# Fitting a nanobody to a ribbon-helix-helix protein

This site posed a problem of mixed chemistry: its helices displayed leucine, isoleucine and phenylalanine side chains among acidic and basic ones. Covering nonpolar surface is generally favorable, but taking water away from a charge is costly unless a polar partner replaces it. The target was a ribbon-helix-helix domain-containing protein from Pseudomonadota, and the binder was a nanobody. All structures and binding outcomes described here were computed rather than measured.

Target sequence: MCELYVKADPILYESRSRSLRIRGVVTTLRLENQFWDILREIAEVDGMTTNQLITKLYDEVMEYRGEVVNFASFLRVSCTRFLAQRRDNVVDLALVPRSA

Starting nanobody: EVQLVESGGGVVQPGGSLRLSCAASGFPQYFTTMYWYRQAAGIERELIARISFFGFAKYVDSVKGRFTISRDNSENTMYLQMNSLRAEDTGLYYCAKEKGSKSGTPREIWGQGTLVTVSS

Modelled complex:
């Protein structure tokens, strides 16, 4: 997937809110649908559910920084870093299992 | 499957330094945590350092300030810089990498270990 898709289907940049339980606390995140799709893809490659991935990242930020500020922005940036690294590995991605 | 190979172990005098490497091969995994463990004779394997994909590092107190964990995501390699080595640092050093599990608790994938001997 490349940056040219920014002009694709409007549903991709529509925002959706999801509530997640993180360490017993319900946290609400609002992200554009494209980022939810990317997070799901990252989670599948890493062998976890989308909620497990998000919880893991939240815990890592909390542990390292002592607080979580602008978590939606952190997740968006994380998605762009994933896309950049995946592009560098395009030949190898044909061999990556899609889901367990 | 991801496979891990440690290198850089050896014999060193007290106060010396070593740099261990852990090369990961196989399919890319992106936001998984990597770990260094060590095992001295007669002691259970202990976690000494971990590092997230983003470089968030954590250490046990016994190595804090002396050891530095790092990772190079473009080369799929993790490092452990060990300075001010002591006799009690002698042991077999393992790298490990998180393997996700949708059913619950993540498992870890392990390397075979590299031996570090600190002796005068």
């Amino acid at each position: 997937m490349c940056e040219l898709y920014v002009k694709a289907d409007p549903i991709l940049y529509e925002s959706r809110s999801r509530s997640l339980r993180i360490r017993g606390v319900v946290t609400t995140l609002r992200l554009e649908n494209q980022f939810w799709d990317i997070l799901r893809e990252i989670a599948e490659v890493d062998g976890m559910t989308t909620n497990q991935l998000i919880t893991k990242l939240y815990d890592e930020v909390m542990e390292y920084r002592g607080e979580v500020v602008n978590f939606a922005s952190f997740l968006r940036v994380s998605c762009t870093r994933f896309l950049a690294q995946r592009r560098d590995n395009v030949v190898d991605l044909a061999l990556v299992p899609r889901s367990a | 499957e991801v496979q891990l190979v440690e290198s850089g172990g050896g014999v060193v005098q007290p106060g010396g330094s070593l740099r261990l490497s852990c090369a990961a091969s196989g399919f890319p995994q992106y936001f998984t945590t990597m770990y260094w463990y060590r095992q001295a004779a007669g002691i259970e394997r202990e976690l000494i350092a971990r590092i997230s994909f983003f470089g968030f590092a954590k250490y046990v107190d016994s190595v804090k300030g002396r050891f530095t964990i790092s990772r190079d995501n473009s080369e799929n390699t993790m490092y452990l810089q060990m300075n001010s080595l002591r006799a009690e640092d002698t042991g077999l050093y393992y790298c490990a990498k998180e393997k996700g599990s949708k059913s619950g608790t993540p498992r870890e994938i392990w390397g075979q270990g590299t031996l570090v001997t600190v002796s005068s």

Numbering runs sequentially along each chain and follows no antibody scheme. Every mutation was in the binder and was made on the best design so far.

## CDR1 and its neighboring loops

With P28->Y + Y30->W + F54->V, the target was predicted to be held more weakly than by the starting design. In CDR1, binder P28 had only grazed target V45, while Y30 lay against target V45, F82 and Q85. In CDR2, F54 had covered target L57, F74 and S78. Valine may have been too short for that patch, but the variant could not be placed reliably, so its contacts were unknown.

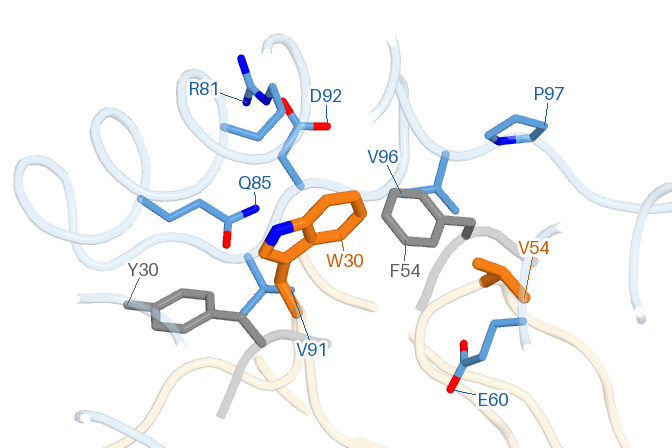
Y30->W and F54->V with target residues including E60, R81 and Q85; close-ups show old side chains in gray, new ones in orange and target residues in blue. In every panel, a dashed line is a polar contact in that particular model; the text counts only contacts that most of the models share.

The Y30->R + E98->D variant was compared with the starting design, and its predicted binding was far worse. Binder E98, in CDR3, had formed a salt bridge with target K56. Aspartate kept the charge with less reach, while arginine put a charge where a ring had met nonpolar surface. Either could have hurt, and no dependable model emerged to distinguish them.

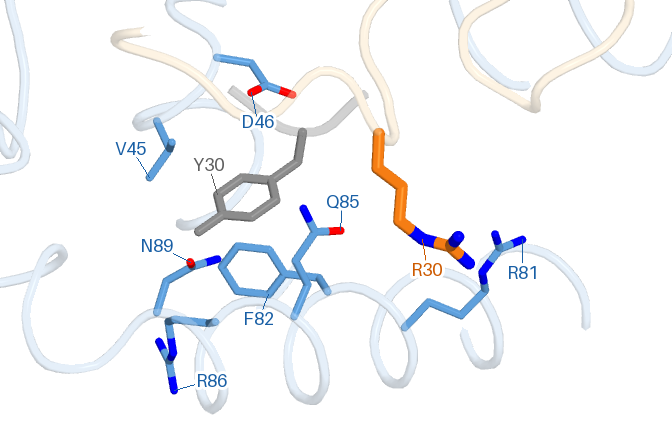
Y30->R laid onto the earlier design's pose, with target residues including V45, R81, F82 and Q85.

Carrying Y30->T + A57->Y, the nanobody was expected to bind less readily. T30 hydrogen-bonded to target Q85 but lost the tyrosine's packing, and Y57 found no lasting partner where alanine had brushed target Y64. The binder also shifted: its F31 gained target R81 and F82 but left L53 and lost its backbone hydrogen bonds to D46 and K56. Binder F53 reached target L57, yet the new contacts apparently did not repay the old.

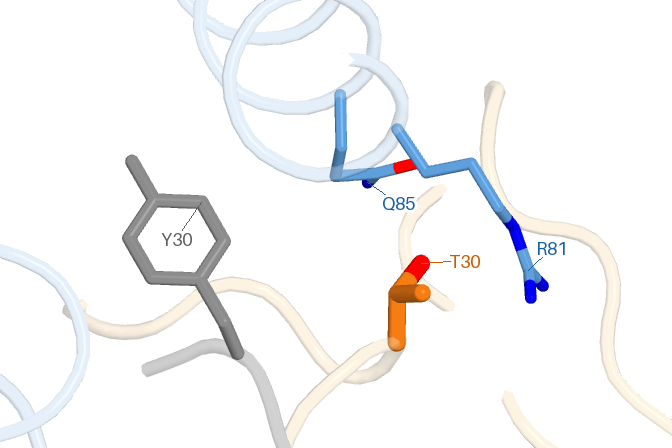
Y30->T with target R81 and Q85, the old binder laid onto the new pose.

Predicted affinity after Y30->Q + F56->Y + G100->A was reduced. Binder F56 had rested on target E60, V61 and Y64, and G100 had skimmed target D46, G47 and M48. The added hydroxyl and methyl were small changes beside the loss of the ring at position 30, but without a trustworthy structure none could be singled out.

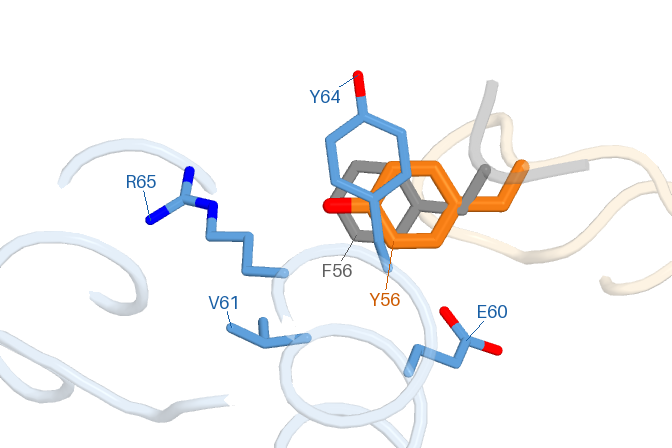
F56->Y with target E60, V61, Y64 and R65.

Had Y30->F + T32->S + T33->D been adopted, the modelled grip on the target would have been weaker. Binder T32 had leaned on target D46, and T33 had hydrogen-bonded to target K56 and E60. Aspartate lacks threonine's hydroxyl donor and might have repelled E60, although the new arrangement was uncertain.

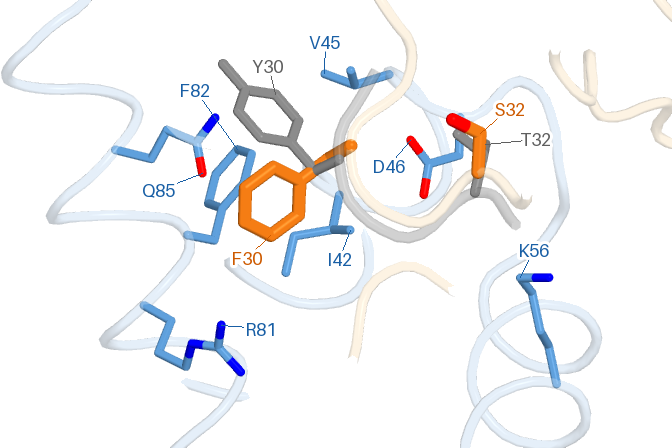
Y30->F and T32->S with target residues including I42, D46, K56 and F82.

The F54->S + K58->I + S101->R design was predicted to bind worse than the start, still the best design so far. It removed the ring covering target L57 and F74 and the lysine paired with target E63, both plausible costs. Binder S101 had bonded to target G47 and Q52 through its backbone, and the model was too doubtful to show whether arginine preserved this.

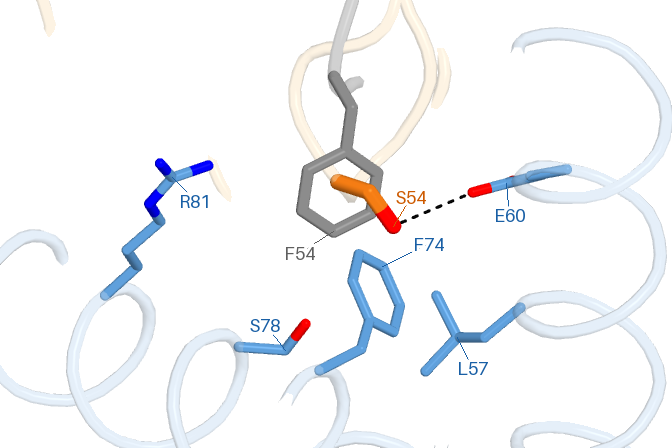
F54->S with target L57, E60, F74, S78 and R81.

With F27->I + Y30->Q + K102->H, the nanobody was computed to bind far less readily. Binder F27 had made no stable target contact, whereas K102 had lain along target M48 and T49, its backbone bonded to Q52. Histidine may have replaced that long, flexible chain poorly, and the ring at position 30 was again missing. No clear binding position was found.

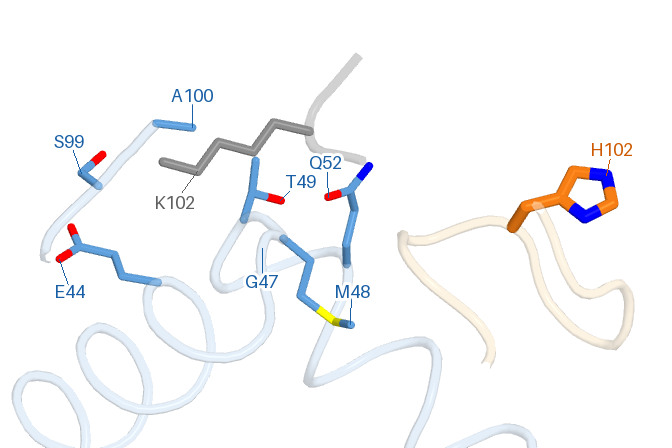
K102->H laid onto the earlier design's pose, with target residues including E44, M48, T49 and Q52.

Expected affinity after F27->K + Y30->P + S101->L fell, and the complex was poorly defined. Besides packing its ring, binder Y30 had made a backbone hydrogen bond to target D46. Proline has no amide hydrogen and restricts the backbone, so it could have disturbed both interactions, though the other mutations may have contributed.

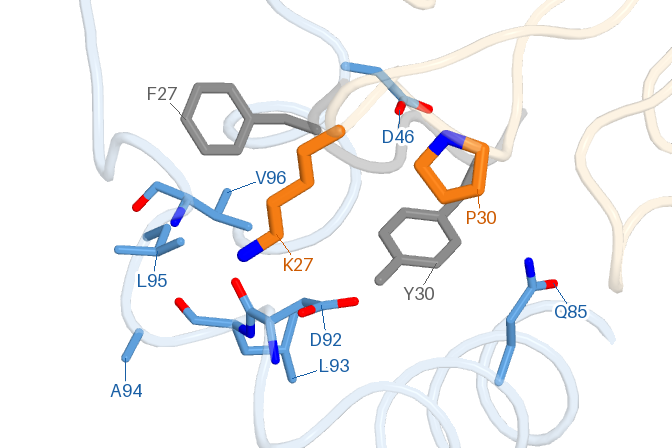
Y30->P and F27->K laid onto the earlier design's pose, with target residues including D46, Q85 and L93.

Adopting Y30->V + F54->E would have loosened the predicted hold on the target. Both mutations removed aromatic packing, and glutamate offered a carboxylate where phenylalanine had met target L57 and F74. Burying an unpaired charge there would probably be costly, but the variant's placement remained unresolved.

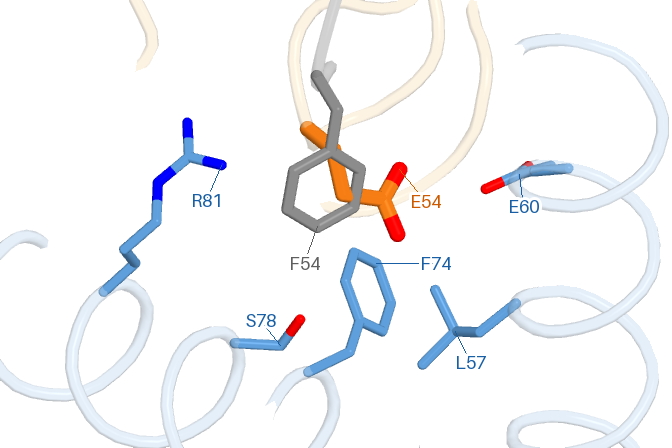
F54->E with target L57, E60, F74, S78 and R81.

The Y30->S + S52->R variant was judged worse in computed binding. Serine could hardly span the surface that binder Y30 had covered. Binder S52 had sat just within reach of target E60, so arginine might have formed a salt bridge or simply crowded the interface; no reliable geometry settled the question.

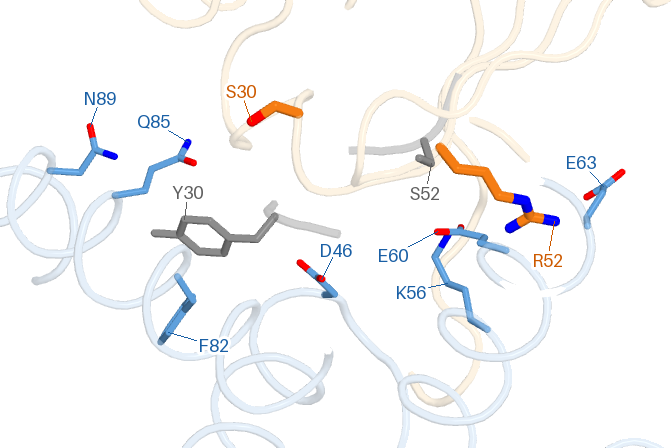
Y30->S and S52->R laid onto the earlier design's pose, with target residues including D46, E60, E63 and F82.

Given F27->I + T32->E + K102->Y, the binder was predicted to engage the target far less readily, and its orientation was uncertain. Glutamate at position 32 could have repelled target D46, which threonine had touched. This design also shared F27->I and the loss of K102 with an earlier large decline, casting suspicion on both without separating them. The starting sequence remained the best design so far.

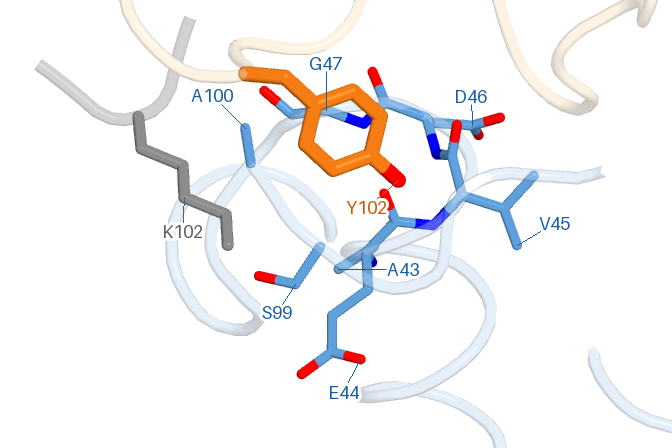
K102->Y laid onto the earlier design's pose, with target residues including E44, V45, D46 and G47.

## The target helices and the loop beside them

Predicted affinity after Y30->F + F56->W improved, and this became the best design so far. F30 kept the backbone bond to target D46 and the packing against F82 and Q85, while exchanging V45 for I42 and R81. The larger W56 retained target E60, V61 and Y64 and extended to F74.

Elsewhere, binder Q29 gained packing on target D46 and a hydrogen bond to its backbone, while binder T32, T33 and F53 lost contacts with target D46, K56 and Q85, respectively. Broader aromatic coverage plausibly outweighed those losses. Neither mutation was tested alone, and Y30->F had already appeared in a poorer design with different companions.

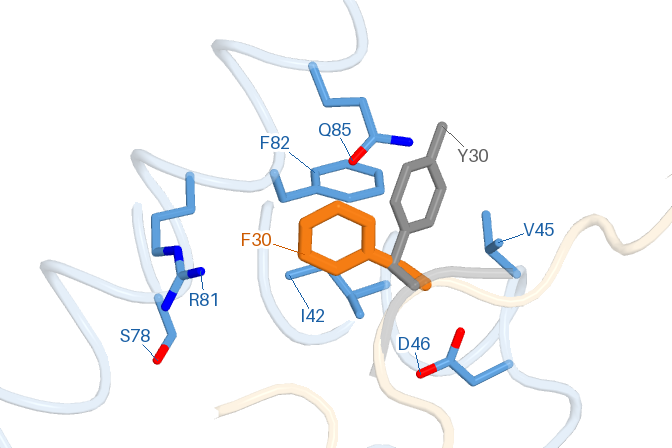
Y30->F with target residues including I42, D46, R81, F82 and Q85.

With T32->A + S52->N + G100->F added, the target was predicted to be held more tightly, and all three mutations were carried forward. Where serine had scarcely reached target E60, N52 packed against it and formed a hydrogen bond. F100 filled space that glycine had left open against target D46, M48 and K56; methionine and the hydrocarbon stem of lysine both make reasonable partners for a ring.

A32 had no persistent contact, binder F30 left target I42, and binder S101 lost its backbone bond to target G47. The gain therefore probably came from position 52, position 100 or both.

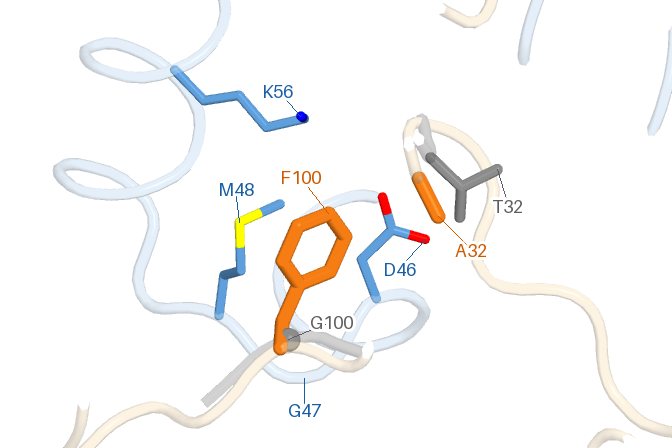
G100->F and T32->A with target D46, G47, M48 and K56.

## The CDR2 rings and the CDR3 loop

The F53->W + F54->L variant was set against this new best design so far, and its predicted binding was worse. W53 kept target R81 and added L57, S78 and a hydrogen bond to E60. L54 kept target F74 but traded L57 for R81. The contacts alone did not explain the decline, though phenylalanine at position 54 may have fitted the nonpolar patch more closely. The pair was not retained.

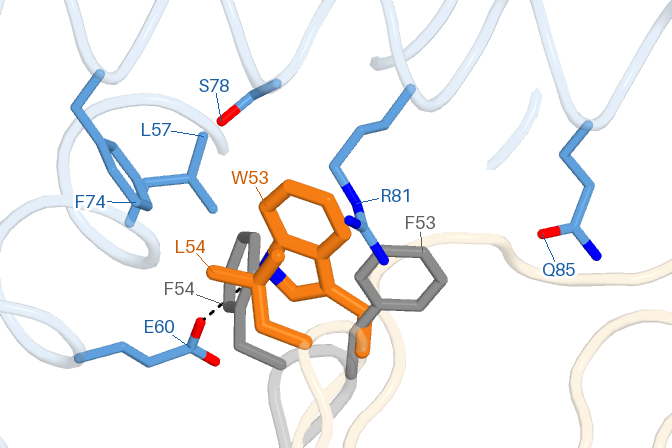
F53->W and F54->L with target residues including L57, E60, F74 and R81.

Bearing G104->E + P106->T, the nanobody was expected to bind about as before. Binder G104 had only brushed target Q52, and neither P106 nor the new side chains engaged the target consistently. These positions seemed to lie outside the working interface, and the mutations were not carried forward.

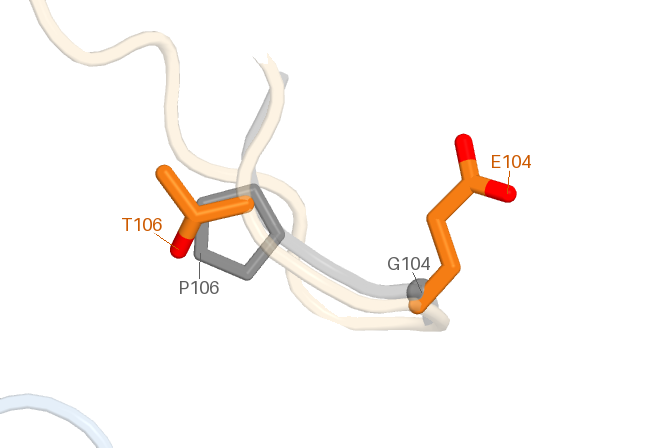
G104->E and P106->T, with no target residue close enough to be drawn.

Computed affinity after W56->F + F100->N + G104->E was greatly reduced. F56 no longer reached target F74, and N100 kept M48 but lost D46 and K56. Binder S101 also lost its backbone bond to target Q52, although binder F54 regained target S78. Because G104->E had been tolerated in the previous design, the reduced aromatic surface at positions 56 and 100 was the likelier cause, in unknown proportions.

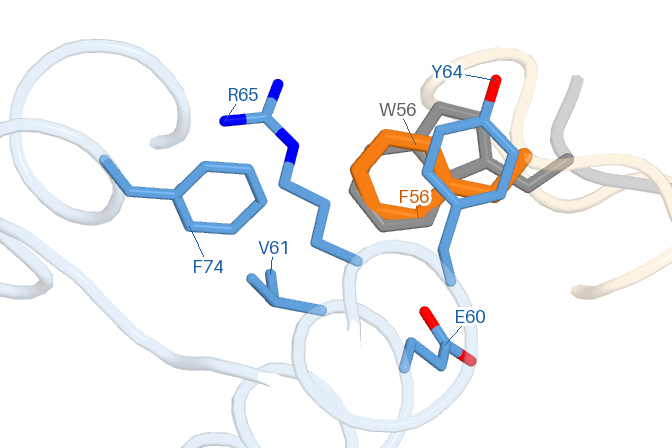
W56->F with target E60, V61, Y64, R65 and F74.

## The whole interface

The best design overall carried Y30->F + T32->A + S52->N + F56->W + G100->F. Its predicted binding was far better than that of the start, and its interface was modelled with moderate confidence.

Final nanobody: EVQLVESGGGVVQPGGSLRLSCAASGFPQFFATMYWYRQAAGIERELIARINFFGWAKYVDSVKGRFTISRDNSENTMYLQMNSLRAEDTGLYYCAKEKFSKSGTPREIWGQGTLVTVSS

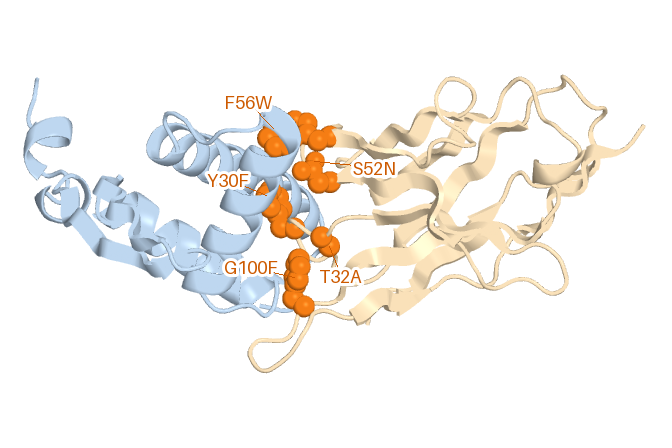
The final complex, with the target in pale blue, the binder in pale orange and side chains that differ from the start as orange spheres.

The predictions favored aromatic side chains across all three binder loops. F30 lay on target F82 and Q85, and F31, which was never varied, on I42, L53 and L57. Binder F54 covered target L57 and F74, W56 spanned E60, V61, Y64 and F74, and F100 met D46, M48 and K56.

Around these rings, the favored design supplied polar partners for the target's charges: binder N52 for E60, R50 for E63, T33 and E98 for K56, and K102 for E44. Binder backbone groups added hydrogen bonds to target D46, G47 and Q52.

The predictions disfavored designs with a nonaromatic residue at binder position 30, an acid at 32 or 33, or a replacement for F54 or K102. Since mutations always came in groups, these preferences were inferences, but together they pointed to broad ring packing on the target's nonpolar surface, with the neighboring charges paired.